Student: The target is a Mucilaginibacter lipoprotein containing a SmpA/OmlA domain: MSNSRFKWFFIVIAFIALGVSGCKNKQPFTPKGWNDGDGMDYPKRYMMVDDLLATHKLKGMTYKQVVQLLKYPQRNSFTDRSFYYDITRKMNGGDTAYFKGLLFKLNADSIVTEVKVFEKEGKKK

The starting nanobody, numbered sequentially like the target, is: EVQLVESGGGLVQPGGSLRLSCAASGFTLSEYFMSWVRQAPGKGLEWIGRIVTYGGTDYNPSLQSLVTISRDNSKNTLYLQMNSLRAEDTATYYCARDSVESGGGFDYWGQGTTVTVSS

Predicted starting complex, target first:
Amino acid sequence: MSNSRFKWFFIVIAFIALGVSGCKNKQPFTPKGWNDGDGMDYPKRYMMVDDLLATHKLKGMTYKQVVQLLKYPQRNSFTDRSFYYDITRKMNGGDTAYFKGLLFKLNADSIVTEVKVFEKEGKKK
Amino acid sequence: EVQLVESGGGLVQPGGSLRLSCAASGFTLSEYFMSWVRQAPGKGLEWIGRIVTYGGTDYNPSLQSLVTISRDNSKNTLYLQMNSLRAEDTATYYCARDSVESGGGFDYWGQGTTVTVSS
């Protein structure tokens, strides 16, 4: 039996610097728009993320408070107590060609200590 | 080595219920977000739901009244309970591990278990 795997190198961008993309489709954050999706794709998040970060103080929230605002995240890294809300995924066959997520890091008390946009380019096949 | 093995599929009549199992080995299941997905014949993947490391569950809105995901940490096993099954629920059902290390995809899948809903 073979397992399907998506292998990517993580490129962590230390700054909340997404706003210079050449795309002008920005919308105010709303919980309804943020959660408009099918669990795999969320078509409105890329338009809302800048406003979410500008209008909400996410650092210092508990995990529970984040989930109350944004609902459950899509991915995690257990080793560094981080989780992601998917913003954009582009697939190439079974592989992820591009990923953009909103990363949260928790301390031992499950309080958010870091929020940033994470981007990763995948294999170019 | 990481393995995911789904079981519990089979033939069920419309309106029936079924519980699928996903036995994990090679990793601690409670340390990862885990998803159930399905693929009907000739269709793309449809996400069913996810269980997060802190115990919460999140479901596809179109399925949320029909499905429940749970986990038994002592058996390292994930479950999918499905109720009120319909013909359109005929599919191969997979458990999958979400991993940030793999760039936002599923890095391990099981082989799947087939559910057929038919009278």
């Amino acid at each position: 039996m073979s397992n399907s795997r998506f292998k990517w190198f993580f490129i962590v961008i230390a700054f909340i610097a997404l706003g210079v993309s050449g795309c002008k489709n920005k919308q105010p954050f709303t919980p309804k728009g943020w959660n408009d999706g099918d669990g795999m794709d969320y078509p409105k998040r890329y338009m809302m993320v800048d406003d979410l970060l500008a209008t909400h103080k996410l650092k210092g929230m508990t995990y529970k408070q984040v989930v109350q605002l944004l609902k459950y995240p899509q991915r995690n890294s257990f080793t560094d107590r981080s989780f992601y809300y998917d913003i954009t995924r582009k697939m190439n066959g079974g592989d992820t060609a591009y990923f953009k997520g909103l990363l949260f890091k928790l301390n031992a008390d499950s309080i958010v200590t870091e929020v940033k946009v994470f981007e990763k380019e995948g294999k170019k096949k | 080595e990481v393995q995911l093995v789904e079981s519990g599929g089979g033939l069920v009549q419309p309106g029936g219920s079924l519980r699928l199992s996903c036995a994990a080995s090679g990793f601690t299941l409670s340390e990862y977000f885990m998803s159930w997905v399905r693929q009907a014949p000739g269709k793309g993947l449809e996400w069913i739901g996810r269980i997060v490391t802190y115990g919460g569950t999140d479901y596809n809105p179109s399925l949320q009244s029909l499905v429940t995901i749970s986990r038994d940490n002592s058996k390292n096993t994930l479950y999918l309970q499905m109720n009120s099954l319909r013909a359109e629920d005929t599919a191969t059902y997979y458990c999958a591990r979400d991993s940030v290390e793999s760039g936002g995809g599923f890095d391990y899948w099981g082989q799947g278990t087939t559910v057929t809903v038919s009278s």

Tutor: Every structure and binding effect here comes from computed models of the complex, with nothing measured.

Student: What is the expected effect of Y54T in the binder's CDR2?

Tutor: Y54 rests against target Y63 and L106. The mutation is expected to diminish binding, so the start remains our reference, the best design so far. The variant has no reliable pose; threonine may be too short to replace the ring.

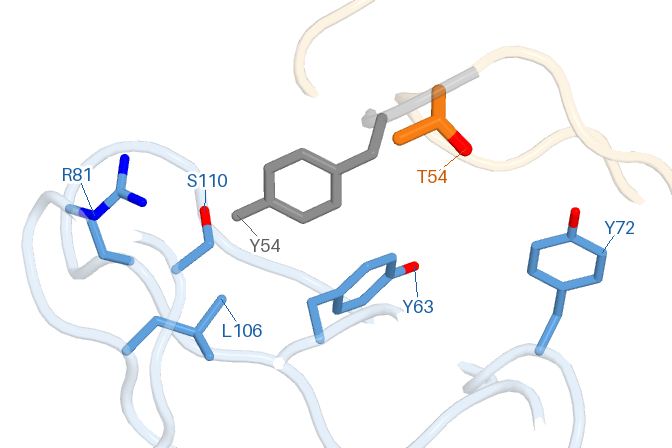
Y54T near target Y63 and L106, with the old side chain gray, the new one orange and target residues blue. Here and below, any dashes link polar atoms that lie close in one sampled model; the text counts only contacts that most of the models share.

Student: What affinity change is expected for S102V in CDR3?

Tutor: S102 has no steady contact with the target. A decrease is predicted. The complex becomes uncertain, and the contacts don't explain why.

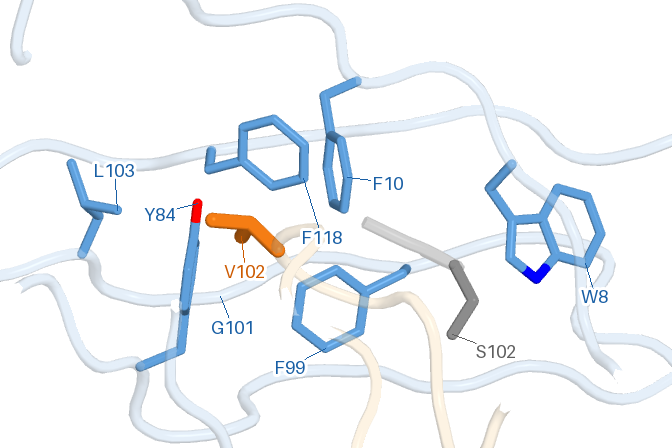
S102V laid onto the reference pose, near target Y84 and F99.

Student: Suppose S99M and S102D enter CDR3 together. What happens?

Tutor: S99 only grazes target N76, and S102 has no regular partner. Binding would probably weaken. No dependable pose emerges, and neither mutation can be blamed individually.

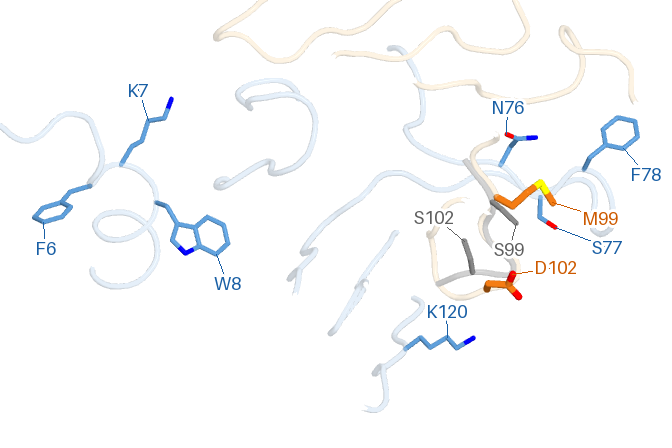
S99M and S102D near target N76, S77 and F78.

Student: Good or bad for binding: F33D in CDR1?

Tutor: F33 lies along target P73, Q74, R75 and N76, with a backbone hydrogen bond to N76. Bad, by prediction. The binder's placement becomes doubtful, plausibly because a small, charged aspartate cannot supply the ring's broad packing surface.

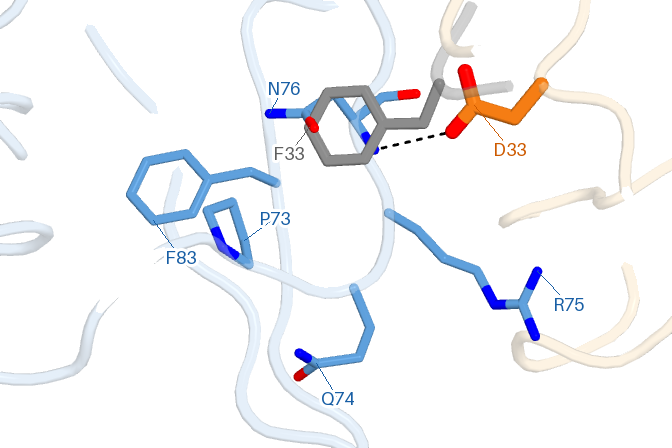
F33D beside target P73, Q74, R75 and N76.

Student: Is E101D with S102V a favourable change?

Tutor: Neither CDR3 residue touches the target consistently. The pair is predicted to be unfavourable, with no convincing pose. S102V also ranks lower alone, so the part E101D plays is unclear.

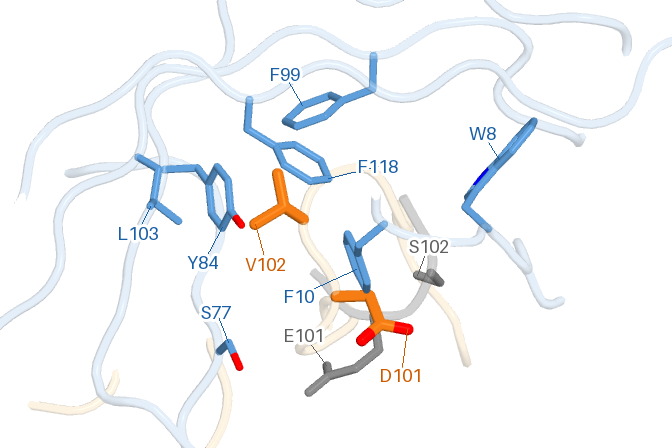
E101D and S102V laid onto the reference pose, near target S77, Y84 and F99.

Student: Does D98E gain or lose affinity against the reference?

Tutor: D98, in CDR3, just brushes target Q74, R75 and N76. The variant loses predicted affinity and has no settled pose. Extending the negative charge apparently doesn't help, despite the nearby arginine.

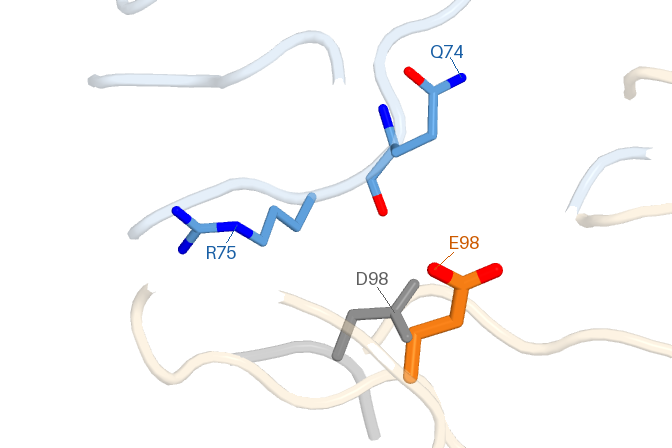
D98E beside target Q74 and R75.

Student: What effect should E101I have?

Tutor: E101 lacks a lasting target contact. The mutation is expected to diminish binding, leaving the start as the reference. The modelled complex is too uncertain to offer a reason.

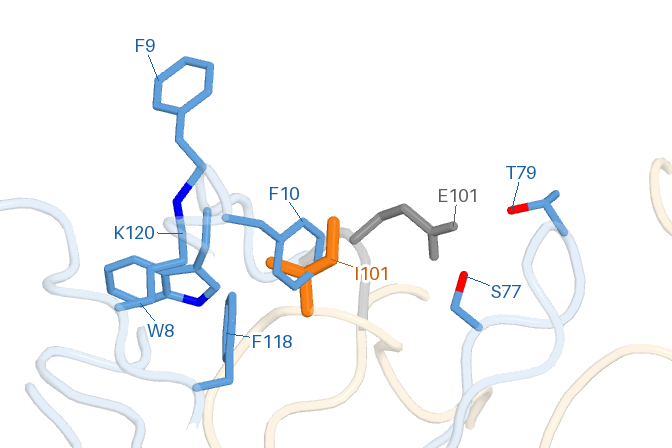
E101I laid onto the reference pose, near target S77, T79 and K120.

Student: What is the expected affinity change for D98L?

Tutor: This replaces the same aspartate that skims target Q74 through N76. A large increase is predicted, and this becomes the reference. L98 packs against target R75, while binder G103 and G104 gain backbone hydrogen bonds to target R75 and T96, respectively. Given the glutamate result, the site probably prefers a nonpolar group against the arginine's hydrocarbon stem.

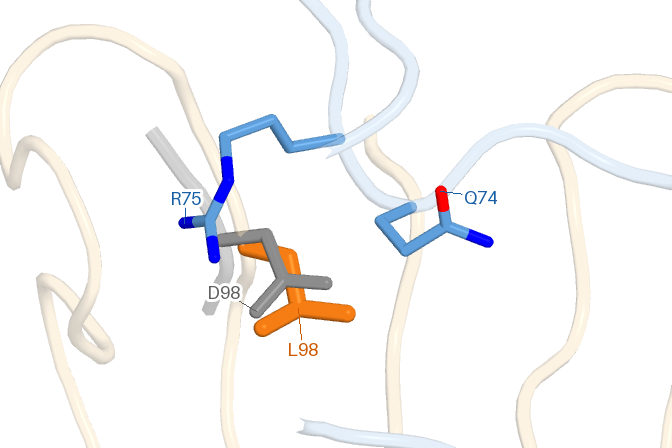
D98L beside target Q74 and R75.

Student: Suppose T53Q is added in CDR2. What happens to binding?

Tutor: T53 makes only glancing contact with target N76. Binding would probably weaken, so T53 stays. Q53 does hydrogen-bond to N76, but ordering a flexible side chain and stripping its water may cost more than the bond returns.

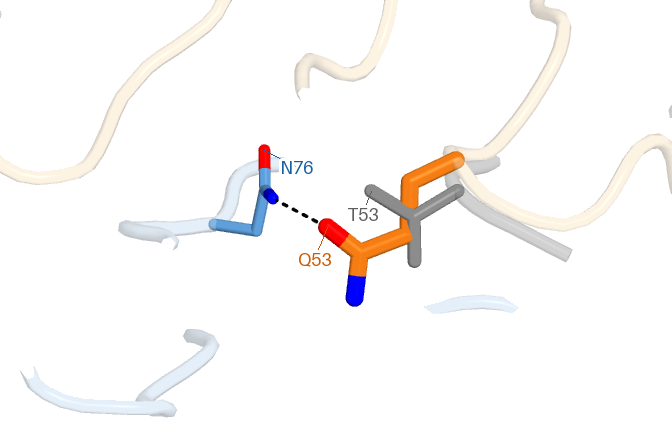
T53Q beside target N76.

Student: Good or bad: Y32F in CDR1 with G105P in CDR3?

Tutor: Y32 scarcely reaches target N76, and G105 makes a backbone hydrogen bond to target R75. Good, by prediction, and both join the reference. F32 meets target F78, while P105 keeps the R75 bond and packs against target R89. Backbone bonds from binder S102, G103 and G104 to target T96, R75 and R89, respectively, disappear. Added packing and a stiffer loop may compensate, but this round cannot divide the credit.

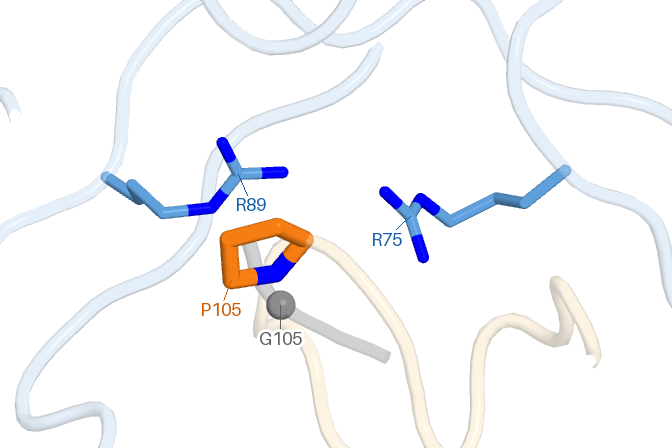
G105P near target R75 and R89, with the previous binder laid onto the new pose.

Student: Is P105L favourable?

Tutor: P105 holds those contacts with target R75 and R89. No, the prediction is strongly unfavourable. Leucine keeps both and reaches target M40, and binder V100 gains contact with target N76, but L98 loses its packing against R75. Proline's ring may hold the loop in a shape that seats L98.

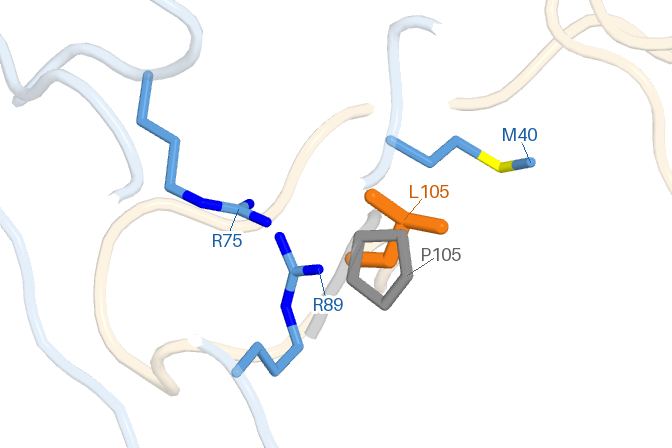
P105L among target M40, R75 and R89.

Student: Does D58W with P105Q gain or lose affinity?

Tutor: D58, in CDR2, sits against target Y72, while P105 engages target R75 and R89. Predicted affinity falls sharply, and no trustworthy pose remains. Added bulk at 58, a looser CDR3 or both could be responsible.

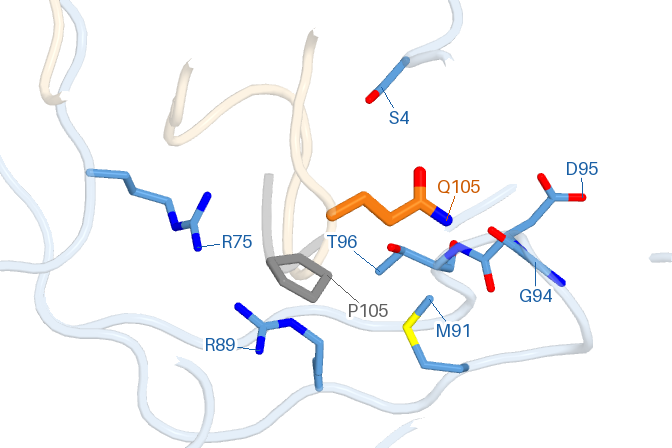
P105Q laid onto the reference pose, near target R75, R89 and T96.

Student: What is the expected effect of V52P in CDR2 with G103E in CDR3?

Tutor: V52 touches target Y72, and G103 has a backbone hydrogen bond to target R89. The pair is expected to diminish binding greatly. P52 has no stable contact, and E103 bonds through the backbone to target T96 instead. Either mutation might distort its loop.

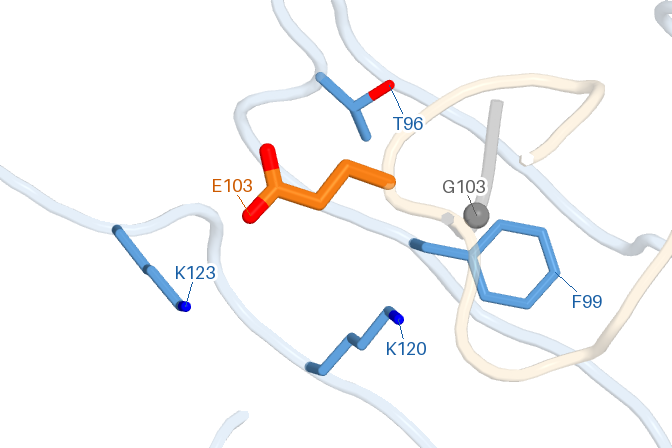
G103E near target T96, F99 and K120.

Student: What affinity change is expected for D58F alone?

Tutor: The reference still has D58 against target Y72. A large decrease is predicted, with no clear binding arrangement. Together with the tryptophan variant, this suggests that a small polar residue suits the position better than an aromatic one, even beside a tyrosine.

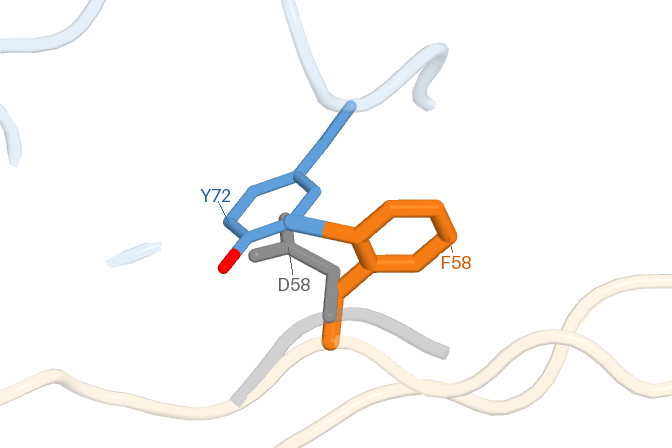
D58F beside target Y72.

Student: Suppose S99T and G104Q are introduced into CDR3. What follows?

Tutor: In the reference, both positions make backbone hydrogen bonds to target R75, and G104 also bonds to target T96. Binding would probably weaken greatly. The R75 bonds survive and binder E101 gains one to target S77, but the T96 bond goes. Larger side chains may strain the loop, though their effects aren't separated here.

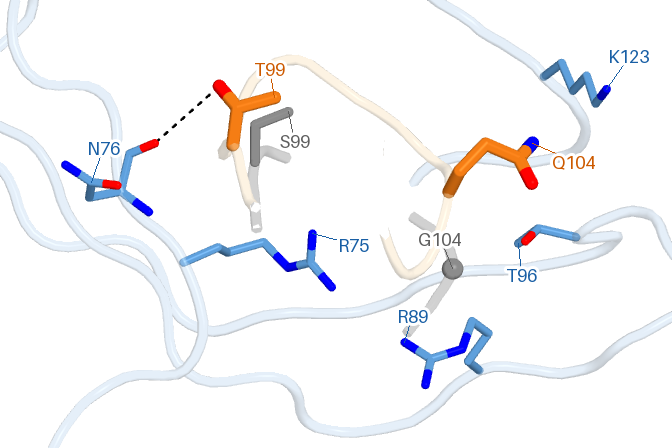
S99T and G104Q near target R75, N76 and T96.

Student: Good or bad for binding: S99G?

Tutor: S99 bonds to target R75 through the backbone. Good, the prediction says, and G99 enters the reference. That bond persists, while binder F32 and Y54 lose packing against target F78 and Y63, respectively, and binder V100 loses a backbone bond with target N76. These contacts don't explain the gain; perhaps glycine relaxes the loop.

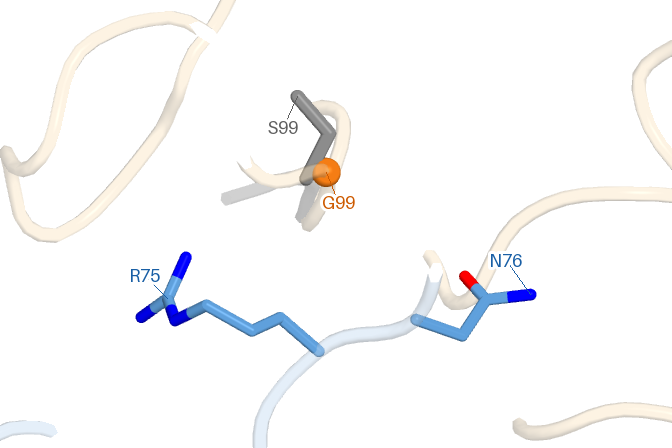
S99G beside target R75 and N76.

Student: Is E31Y in CDR1 with P105W favourable?

Tutor: E31 has a backbone bond to target N76 and leans on target F78; P105 contacts target R75 and R89. The pair is predicted to be highly unfavourable. Y31 preserves its position's contacts and binder Y54 regains target Y63, but W105 merely grazes target T96. Losing proline is the likelier cause, given P105L, although E31Y may contribute.

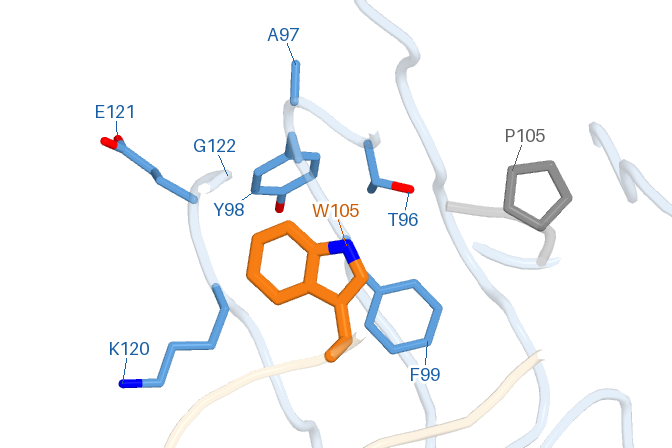
P105W near target T96 and F99, with the previous binder laid onto the new pose.

Student: Does G99D gain or lose affinity?

Tutor: G99 has its backbone bond to target R75. The variant loses predicted affinity, so glycine stays. D99 keeps that bond and binder Y54 regains target Y63, but backbone bonds from binder L98 to target N76 and binder P105 to target R75 vanish. Aspartate may push the loop out of alignment.

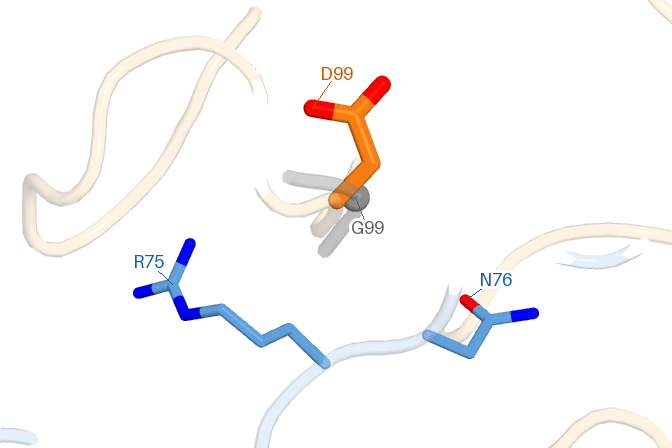
G99D beside target R75 and N76.

Student: Which design ranks best overall?

Tutor: The one carrying Y32F, D98L, S99G and G105P, with a confidently modelled interface and far better predicted binding than the start: EVQLVESGGGLVQPGGSLRLSCAASGFTLSEFFMSWVRQAPGKGLEWIGRIVTYGGTDYNPSLQSLVTISRDNSKNTLYLQMNSLRAEDTATYYCARLGVESGGPFDYWGQGTTVTVSS

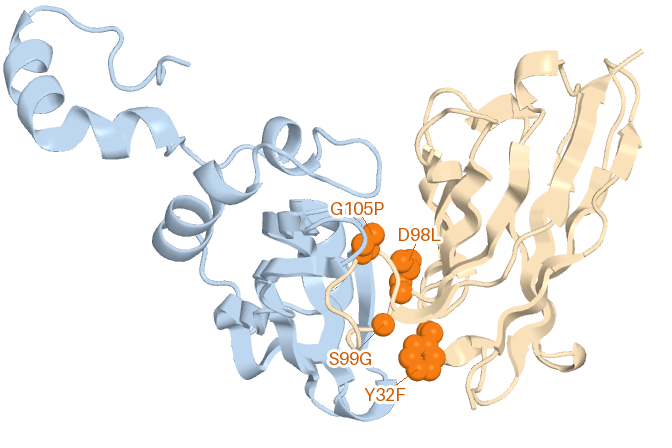
The whole final complex, with the target pale blue, the binder pale orange and side chains that differ from the start as orange spheres.

Student: What does this target want from a binder?

Tutor: The predictions favour a grip on the target stretch from Y72 to N76. Binder F33 supplies an aromatic surface, and nonpolar L98 and V100 pack against target R75. Binder G99, G103, G104 and P105 make backbone bonds to target R75, R89 and T96, with glycine and proline probably setting the loop's shape.

Around that core, binder V52 and D58 meet target Y72, binder W47 and F106 cover target M40, and binder E31 touches target N76 and F78. Binder R50 hydrogen-bonds to target G39, Y42 and P73.

On the binder, the predictions also favour keeping T53, Y54, E101 and S102. They disfavour acidic residues at 33, 98 and 99, aromatics at 58, and bulky replacements for P105, even when these add a contact.